Interviewer: How does a minibinder grip a site that combines the exposed backbone of a strand edge, a hydrophobic patch and a polar rim? Here that site belongs to a UspA domain-containing protein from flowering plants.

The target: MEEDQGSSTGKKKKVMVAIDESECSHYALDWALQNLSNSIANSDLFLFTVQPIADYSYLYASSYGATPPELVRNFQENQKKVSLALLEKAKDICSKYGVVAETMTEAGNPKETICETVEKLHIQLLILGSHSKGALKRVFLGSVSNYCVHHAKCPVLVVRKPI

The starting binder: RIRVRRNDDGELQLIIPRSSISRESLDSLFQSLLELAESGEKRLTIVVSNDDDDDDDDDDDELIIIVHYPRRRRR

The two are predicted to dock like this:
């Protein structure tokens, strides 16, 4: 008797949504939950933020001769708090659709860190808003989304928010 | 009205009006595209865009499916 190892049909795809402070990223999450509801419900959903690291040390060294460690630490703690709040808002969006998502955050350069995380987690679909906070709206895609389109090792869904 | 065009990089773009496809068909299309991407050499981008107000009274999203080939010149 051939035993059916139906576990292969139960393997869920991994989907990641990159979240930042922009309205575009939250719009993209909501769009996917509305329009890809079956695919999302049958997947492992990851909500991911990057805690940006600005190179304040270079600027401070030119002014004061050394990087103030407390200033850098305070900045990173604030960035972590912002990132956690963004993830909580994104989880709330998912809960409106009955979807439970895993949340993750890492410090780093946004575009490189997103692509590295896609590879590390073997993400099979990356979802982004078209523009990050402060991006020039006249371009079709912002610099982060454009980078990920060309470098991510999985399909990329980019959602542009209507104006 | 599904359209096909090429972007400035010469890549084919398939443009599907959101209103021309049901939610169930859209889910199925995405599953098929993800399976195609798993098989190999092609990278896919799907852009959801709303480019109304200039020429068309329809406020319909468009899905722009871009099939990327592996980059060989810039290694």
């Amino acid at each position: 008797m051939e035993e059916d190892q139906g576990s292969s049909t139960g393997k869920k795809k991994k989907v990641m949504v990159a979240i930042d402070e922009s309205e575009c990223s939250h719009y993209a999450l909501d769009w996917a939950l509305q329009n890809l509801s079956n695919s999302i419900a049958n997947s492992d959903l990851f909500l991911f933020t990057v805690q940006p690291i600005a190179d304040y040390s270079y600027l401070y060294a030119s002014s004061y001769g050394a990087t103030p460690p407390e200033l850098v630490r305070n900045f990173q703690e604030n960035q972590k708090k912002v990132s956690l709040a963004l993830l909580e808002k994104a989880k709330d969006i998912c809960s409106k659709y009955g979807v439970v998502a895993e949340t993750m955050t890492e410090a780093g350069n946004p575009k490189e860190t997103i692509c590295e995380t896609v590879e590390k987690l073997h993400i099979q679909l990356l979802i982004l808003g078209s523009h990050s906070k402060g991006a020039l709206k006249r371009v079709f895609l912002g610099s982060v989304s454009n980078y990920c389109v060309h470098h991510a090792k999985c399909p990329v869904l980019v959602v542009r928010k209507p104006i | 009205r599904i359209r096909v065009r090429r972007n400035d990089d010469g890549e084919l773009q398939l443009i599907i009006p959101r209103s021309s496809i049901s939610r169930e068909s859209l889910d199925s299309l995405f599953q098929s595209l993800l399976e195609l991407a798993e098989s190999g050499e092609k990278r896919l981008t799907i852009v959801v865009s709303n480019d109304d107000d200039d020429d068309d009274d329809d406020d319909d999203d468009e899905l722009i499916i871009i099939v990327h080939y592996p980059r060989r010149r810039r290694r």

Designer: The binder pairs its third strand with the target's Val156 to Arg160 and lays a helix across the target's Leu36, Leu125 and Pro155. All structures and effects here are computed, with a prediction rather than an assay deciding each outcome.

Interviewer: What happens when the binder takes Arg23Lys/Val48Ala/Asp51Asn?

Designer: Predicted affinity falls, so the starting binder remains the working design. Lys23 trades arginine's contacts with the target's Gln34 and Asn35 for a hydrogen bond to Ser37. Ala48 keeps valine's backbone pairing and still touches the target's Trp31 and Val159.

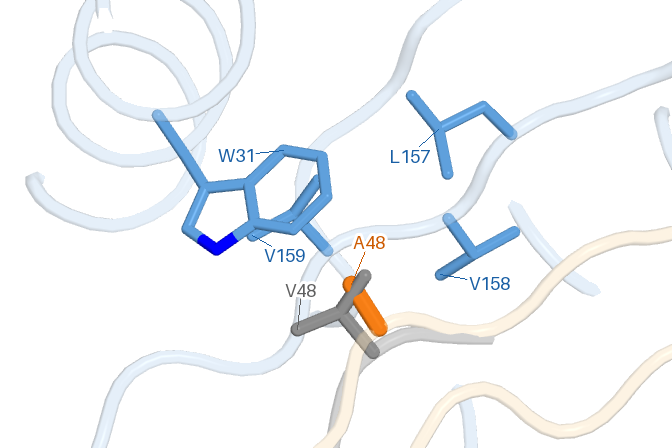
Val48Ala near the target's Trp31 and Val159, with the old side chain gray, the new one orange and target residues blue. The close-ups each come from a single predicted structure, whose polar contacts are dashed; only those that persist from model to model count as bonds in the text.

Interviewer: And Lys42Leu/Val48Ala/Asp51Asn/Leu63Ile?

Designer: Predicted affinity rises, and this becomes the working design. Ile63 rests against the target's Trp31, which leucine only grazed, while the binder's Asn50 gains contacts with Tyr27 and the Arg160 backbone. Positions 42 and 51 make no lasting contact. Since both variants share Val48Ala/Asp51Asn, the other mutations presumably separate their outcomes.

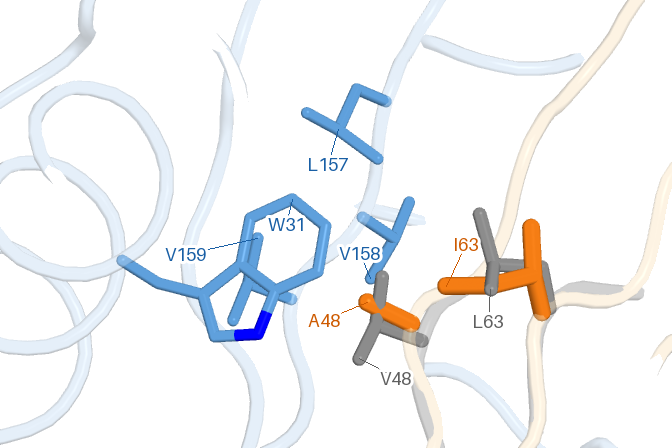
Val48Ala/Leu63Ile near the target's Trp31 and Val159.

Interviewer: What about Phe30Val/Glu35Asp/Asp57Glu?

Designer: It is predicted to boost binding and is carried forward as the working design. On the helix, Asp35 forms a salt bridge with the target's Lys13, which glutamate hardly reached. Val30 keeps the target's Leu36 but gives up Leu157, and Glu57 has no stable partner. The new charge pair may help, though it isn't isolated.

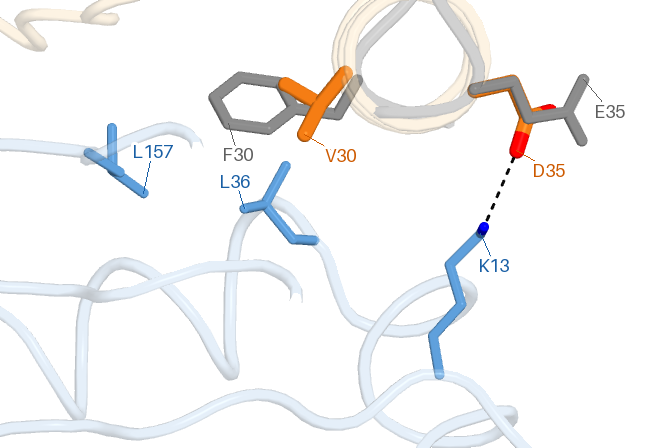
Phe30Val/Glu35Asp with the target's Lys13, Leu36 and Leu157.

Interviewer: How does Glu38Asn/Ile46Val/Asn51Glu/Asp52Arg compare?

Designer: Predicted affinity is lower. Neutral Asn38 exchanges the salt bridge to the target's Lys13 for contacts with Gln124 and Pro155. Val46 keeps isoleucine's contacts, but the binder's Leu44 loses its backbone bond to Val156. A new salt bridge from Glu51 to the target's Arg160 apparently doesn't compensate.

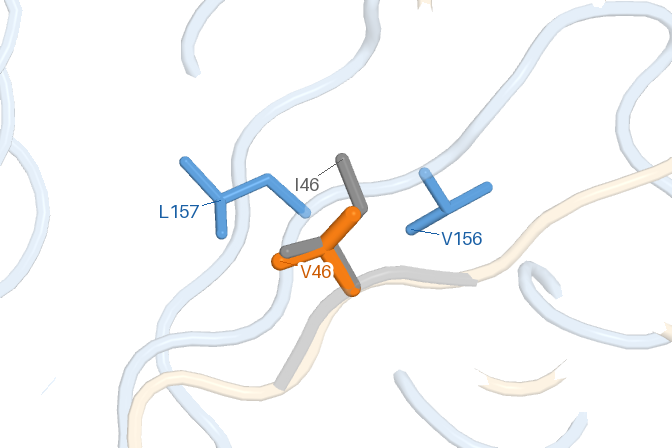
Ile46Val beside the target's Val156 and Leu157.

Interviewer: What does Arg18Thr/Glu38Asp/Ala48Leu do?

Designer: Predicted affinity falls sharply, and the model cannot place the binder reliably. Arg18 had hydrogen-bonded to the target's Asn35, and Glu38 had paired with Lys13. Leucine might fit poorly where Ala48 met the target's Trp31, but that is conjecture.

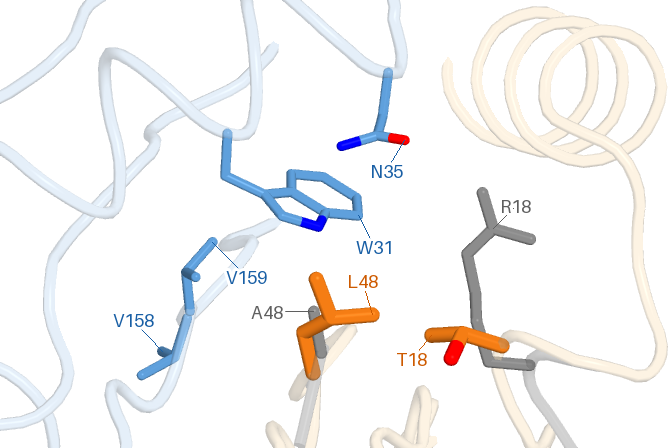
Ala48Leu/Arg18Thr near the target's Trp31, Asn35 and Val159.

Interviewer: And Ile46Phe/Ala48Tyr/Asn50Met, all on the pairing strand?

Designer: That is expected to reduce affinity. Phe46 additionally reaches the target's Leu125, and Tyr48 retains alanine's contacts, so a large residue can fit there. However, Met50 lacks asparagine's hydrogen bond to the target's Trp31, and the binder's Ile63 loses that ring too, which may explain the cost.

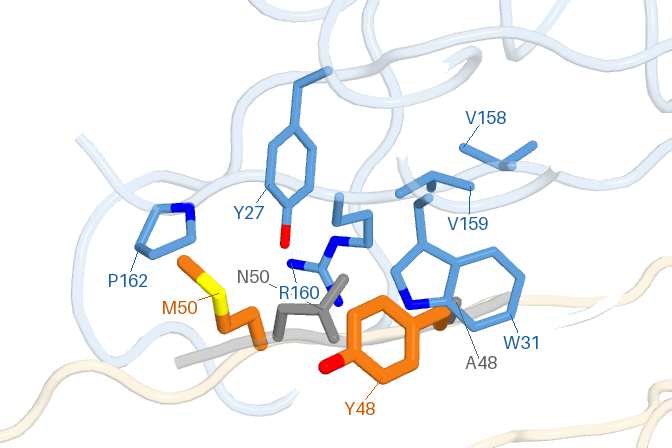
Ala48Tyr/Asn50Met among the target's Tyr27, Trp31, Arg160 and Pro162.

Interviewer: What comes of Arg23Ala/Leu34Phe/Arg43Asn/Asp52Ser?

Designer: By the model, it is much less likely to bind. Ala23 loses most of arginine's contact with the target's Gln34 and Asn35. Phe34 keeps the target's Leu125 and Pro155 but misses Lys13. Asn43 drops the hydrogen bond to the target's Val149 backbone, and neighbouring Leu44 unpairs, suggesting that this end of the strand loosens.

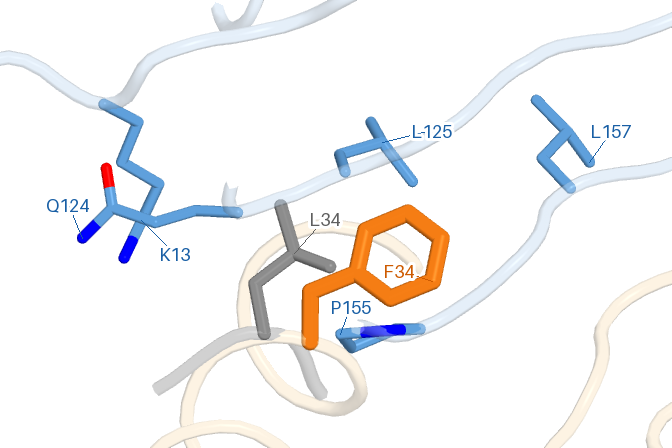
Leu34Phe with the target's Lys13, Leu125 and Pro155.

Interviewer: How about Glu24Thr/Asp27Glu/Leu34Gln/Ile46Tyr?

Designer: Predicted affinity is far lower, with no trustworthy arrangement of the complex. Asp27 had hydrogen-bonded to the target's backbone from Ser37 to Ser39. Leu34 and Ile46 had covered the target's Leu125 and Leu157, where polar groups could be costly to bury.

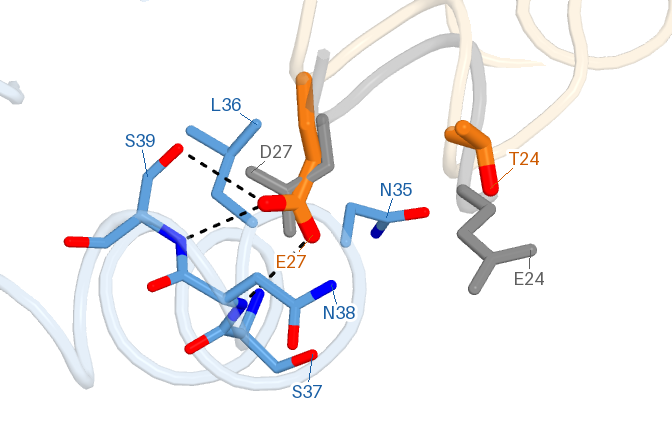
Asp27Glu/Glu24Thr near the target's Asn35 to Ser39.

Interviewer: And Leu26Tyr/Asp35Thr/Ile46Leu/Ala48Val?

Designer: This is predicted to diminish binding greatly, leaving the binder's position uncertain. Threonine cannot replace Asp35's salt bridge, and tyrosine adds bulk where Leu26 met the target's Trp31. Val48 paired normally in the starting binder, so it is a less obvious suspect.

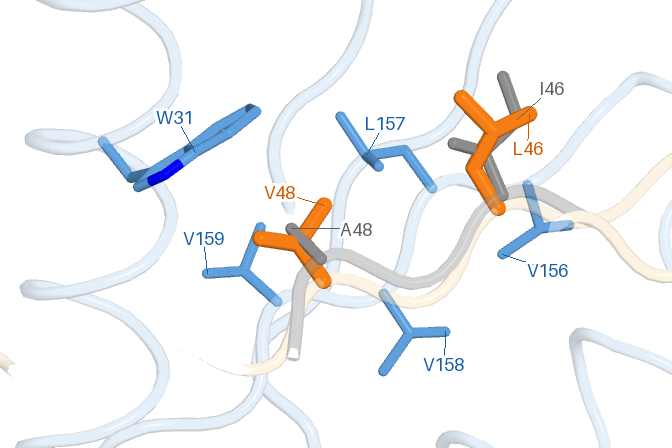
Ala48Val/Ile46Leu by the target's Trp31 and Val156 to Val159.

Interviewer: Where does Arg18Gln/Asp27Glu/Ser49Gln/Asn50Leu land?

Designer: Predicted affinity is lower than the working design's. Gln18, Glu27 and Gln49 all preserve their predecessors' hydrogen bonds. Leu50 lies along the target's Val159 to Lys161 but cannot hydrogen-bond to Trp31, and the binder's Leu44 unpairs again. Either loss could contribute.

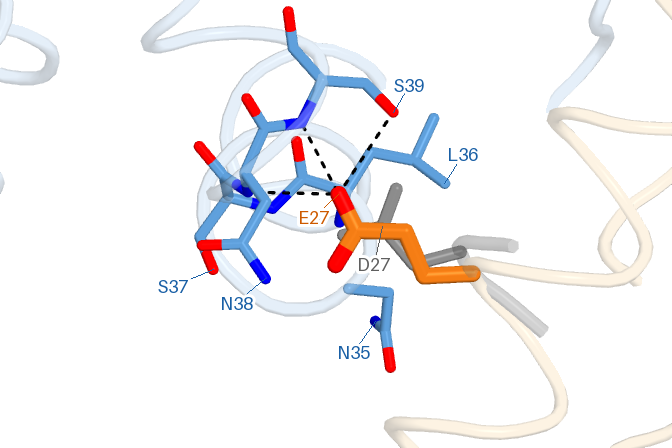
Asp27Glu beside the target's Leu36 to Ser39.

Interviewer: What is the effect of Glu38Ala/Arg43Asn/Ala48Leu?

Designer: A steep fall in predicted affinity, without a dependable structure. It removes the side chains that bonded to the target's Lys13 and Val149 while enlarging position 48, so blame can't be assigned.

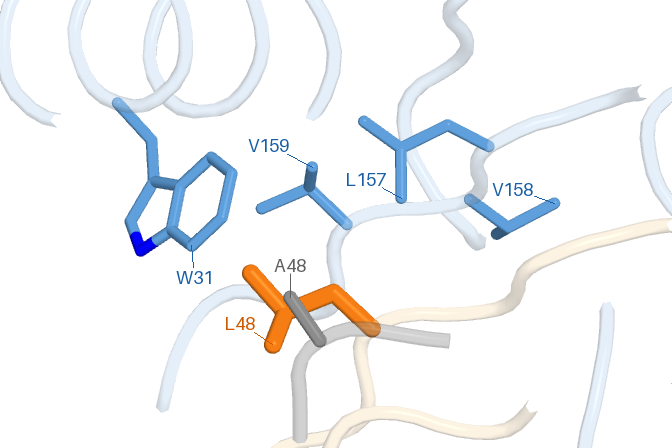
Ala48Leu near the target's Trp31 and Val159.

Interviewer: And of Leu34Ile/Glu38Met/Leu44Lys?

Designer: It is expected to reduce affinity severely, and no clear binding mode emerges. Methionine removes an acid beside the target's Lys13, and Lys44 adds a positive charge at the strand edge. Isoleucine also reshapes the side chain that sat against the target's Leu125 and Pro155.

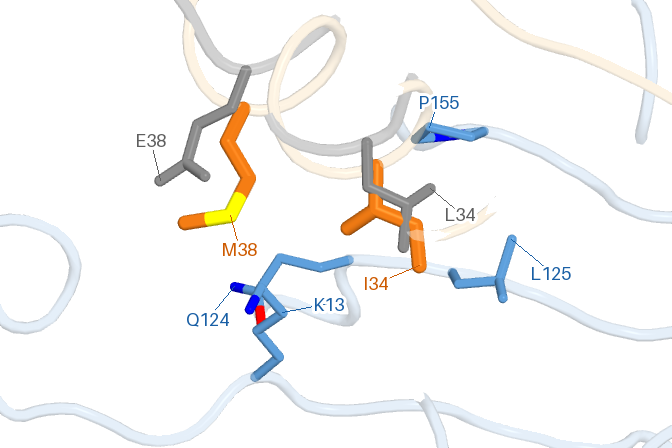
Leu34Ile/Glu38Met near the target's Lys13, Leu125 and Pro155.

Interviewer: How does Asp27Gln/Gln31Asn/Leu34Tyr/Ile46Phe fare?

Designer: The model finds it far less likely to bind and cannot settle its placement. The binder's Asp27 and Gln31 both hydrogen-bonded to the target's Ser39. Neutralising one and shortening the other may weaken that network, while two added rings could crowd the hydrophobic patch.

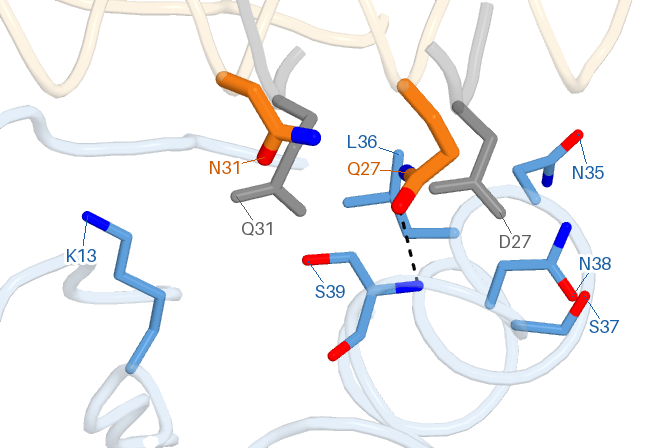
Asp27Gln/Gln31Asn with the target's Lys13 and Leu36 to Ser39.

Interviewer: What about Ile46Leu/Val47Ile/Ala48Glu/Asp52Asn?

Designer: Predicted affinity falls a long way, and the modelled complex is unreliable. Glu48 puts a charge where alanine met the target's nonpolar Trp31 and Val159. Leucine also favors strands less than isoleucine does, which might weaken pairing at position 46.

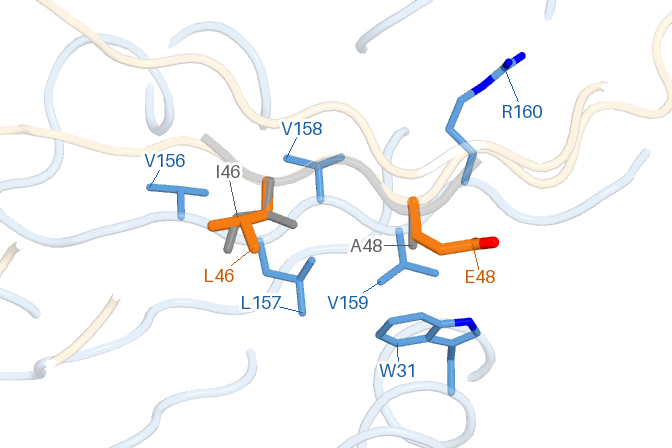
Ala48Glu/Ile46Leu along the target's Val156 to Arg160, with Trp31.

Interviewer: And Gln31Tyr/Asp35Thr/Arg43Tyr/Asn50Phe?

Designer: Predicted affinity is much lower. Tyr31, Thr35 and Tyr43 lose polar bonds to the target's Ser39, Lys13 and Val149, respectively. Phe50 nestles among the target's Tyr27, Trp31 and Pro162 but gives up asparagine's hydrogen bonds. Aromatic contact seems a poor substitute here.

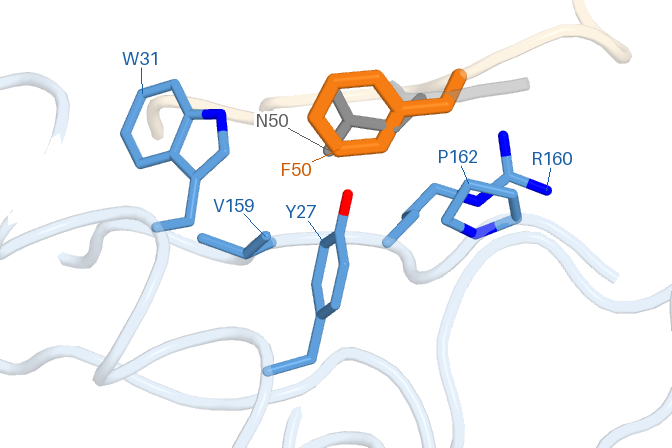
Asn50Phe among the target's Tyr27, Trp31 and Pro162.

Interviewer: What happens with Arg23Ser/Gln31Glu/Glu38Asp/Leu44Val?

Designer: Predicted affinity is essentially unchanged, so the working design stays. Asp38 leaves the target's Lys13 for Gln124, while Glu31 gains a salt bridge to that lysine, perhaps compensating. Ser23 only brushes the target's Asn35, and Val44 trades a backbone bond for contact with Pro155.

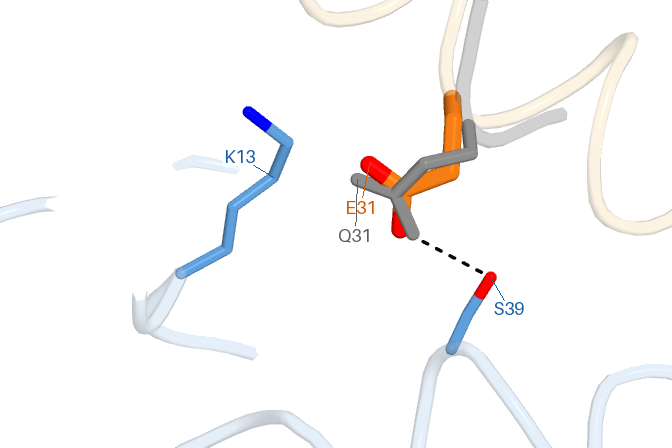
Gln31Glu with the target's Lys13 and Ser39.

Interviewer: Which design is best overall?

Designer: The one carrying Phe30Val/Glu35Asp/Lys42Leu/Val48Ala/Asp51Asn/Asp57Glu/Leu63Ile. Its predicted affinity is far higher than the starting binder's, and its interface is confidently modelled.

Its sequence: RIRVRRNDDGELQLIIPRSSISRESLDSLVQSLLDLAESGELRLTIVASNNDDDDDEDDDDEIIIIVHYPRRRRR

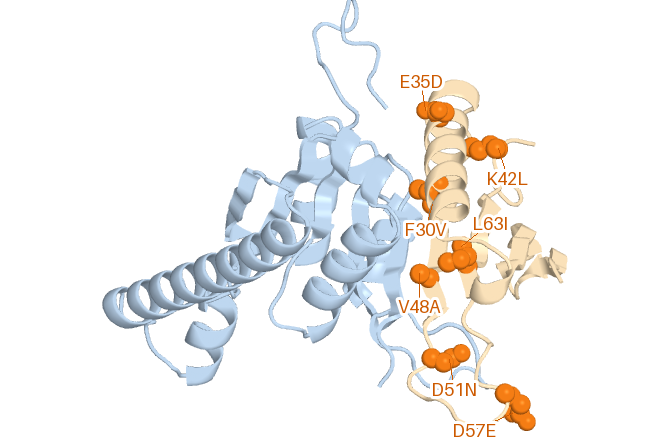
The final complex, with the target pale blue, the binder pale orange and side chains differing from the start as orange spheres.

Interviewer: So what does this target want from a binder?

Designer: The predictions favor a strand paired with the target's Val156 to Arg160, carrying Ile46 against Leu157 and a small nonpolar residue at 48. Around the target's Trp31, they favor nonpolar Leu26 and Ile63, plus a hydrogen bond from Asn50. Arg43 should reach the target's Val149 backbone.

On the helix, they favor Leu34 over the target's Leu125 and Pro155, Asp27 and a polar residue at 31 bonding to Ser39, and acids facing Lys13, as at 35 and 38. They disfavor removing those acids without replacement, swapping polar anchors for hydrophobic bulk, or replacing Leu34 or Ile46. Because mutations always came in groups, each preference remains an inference.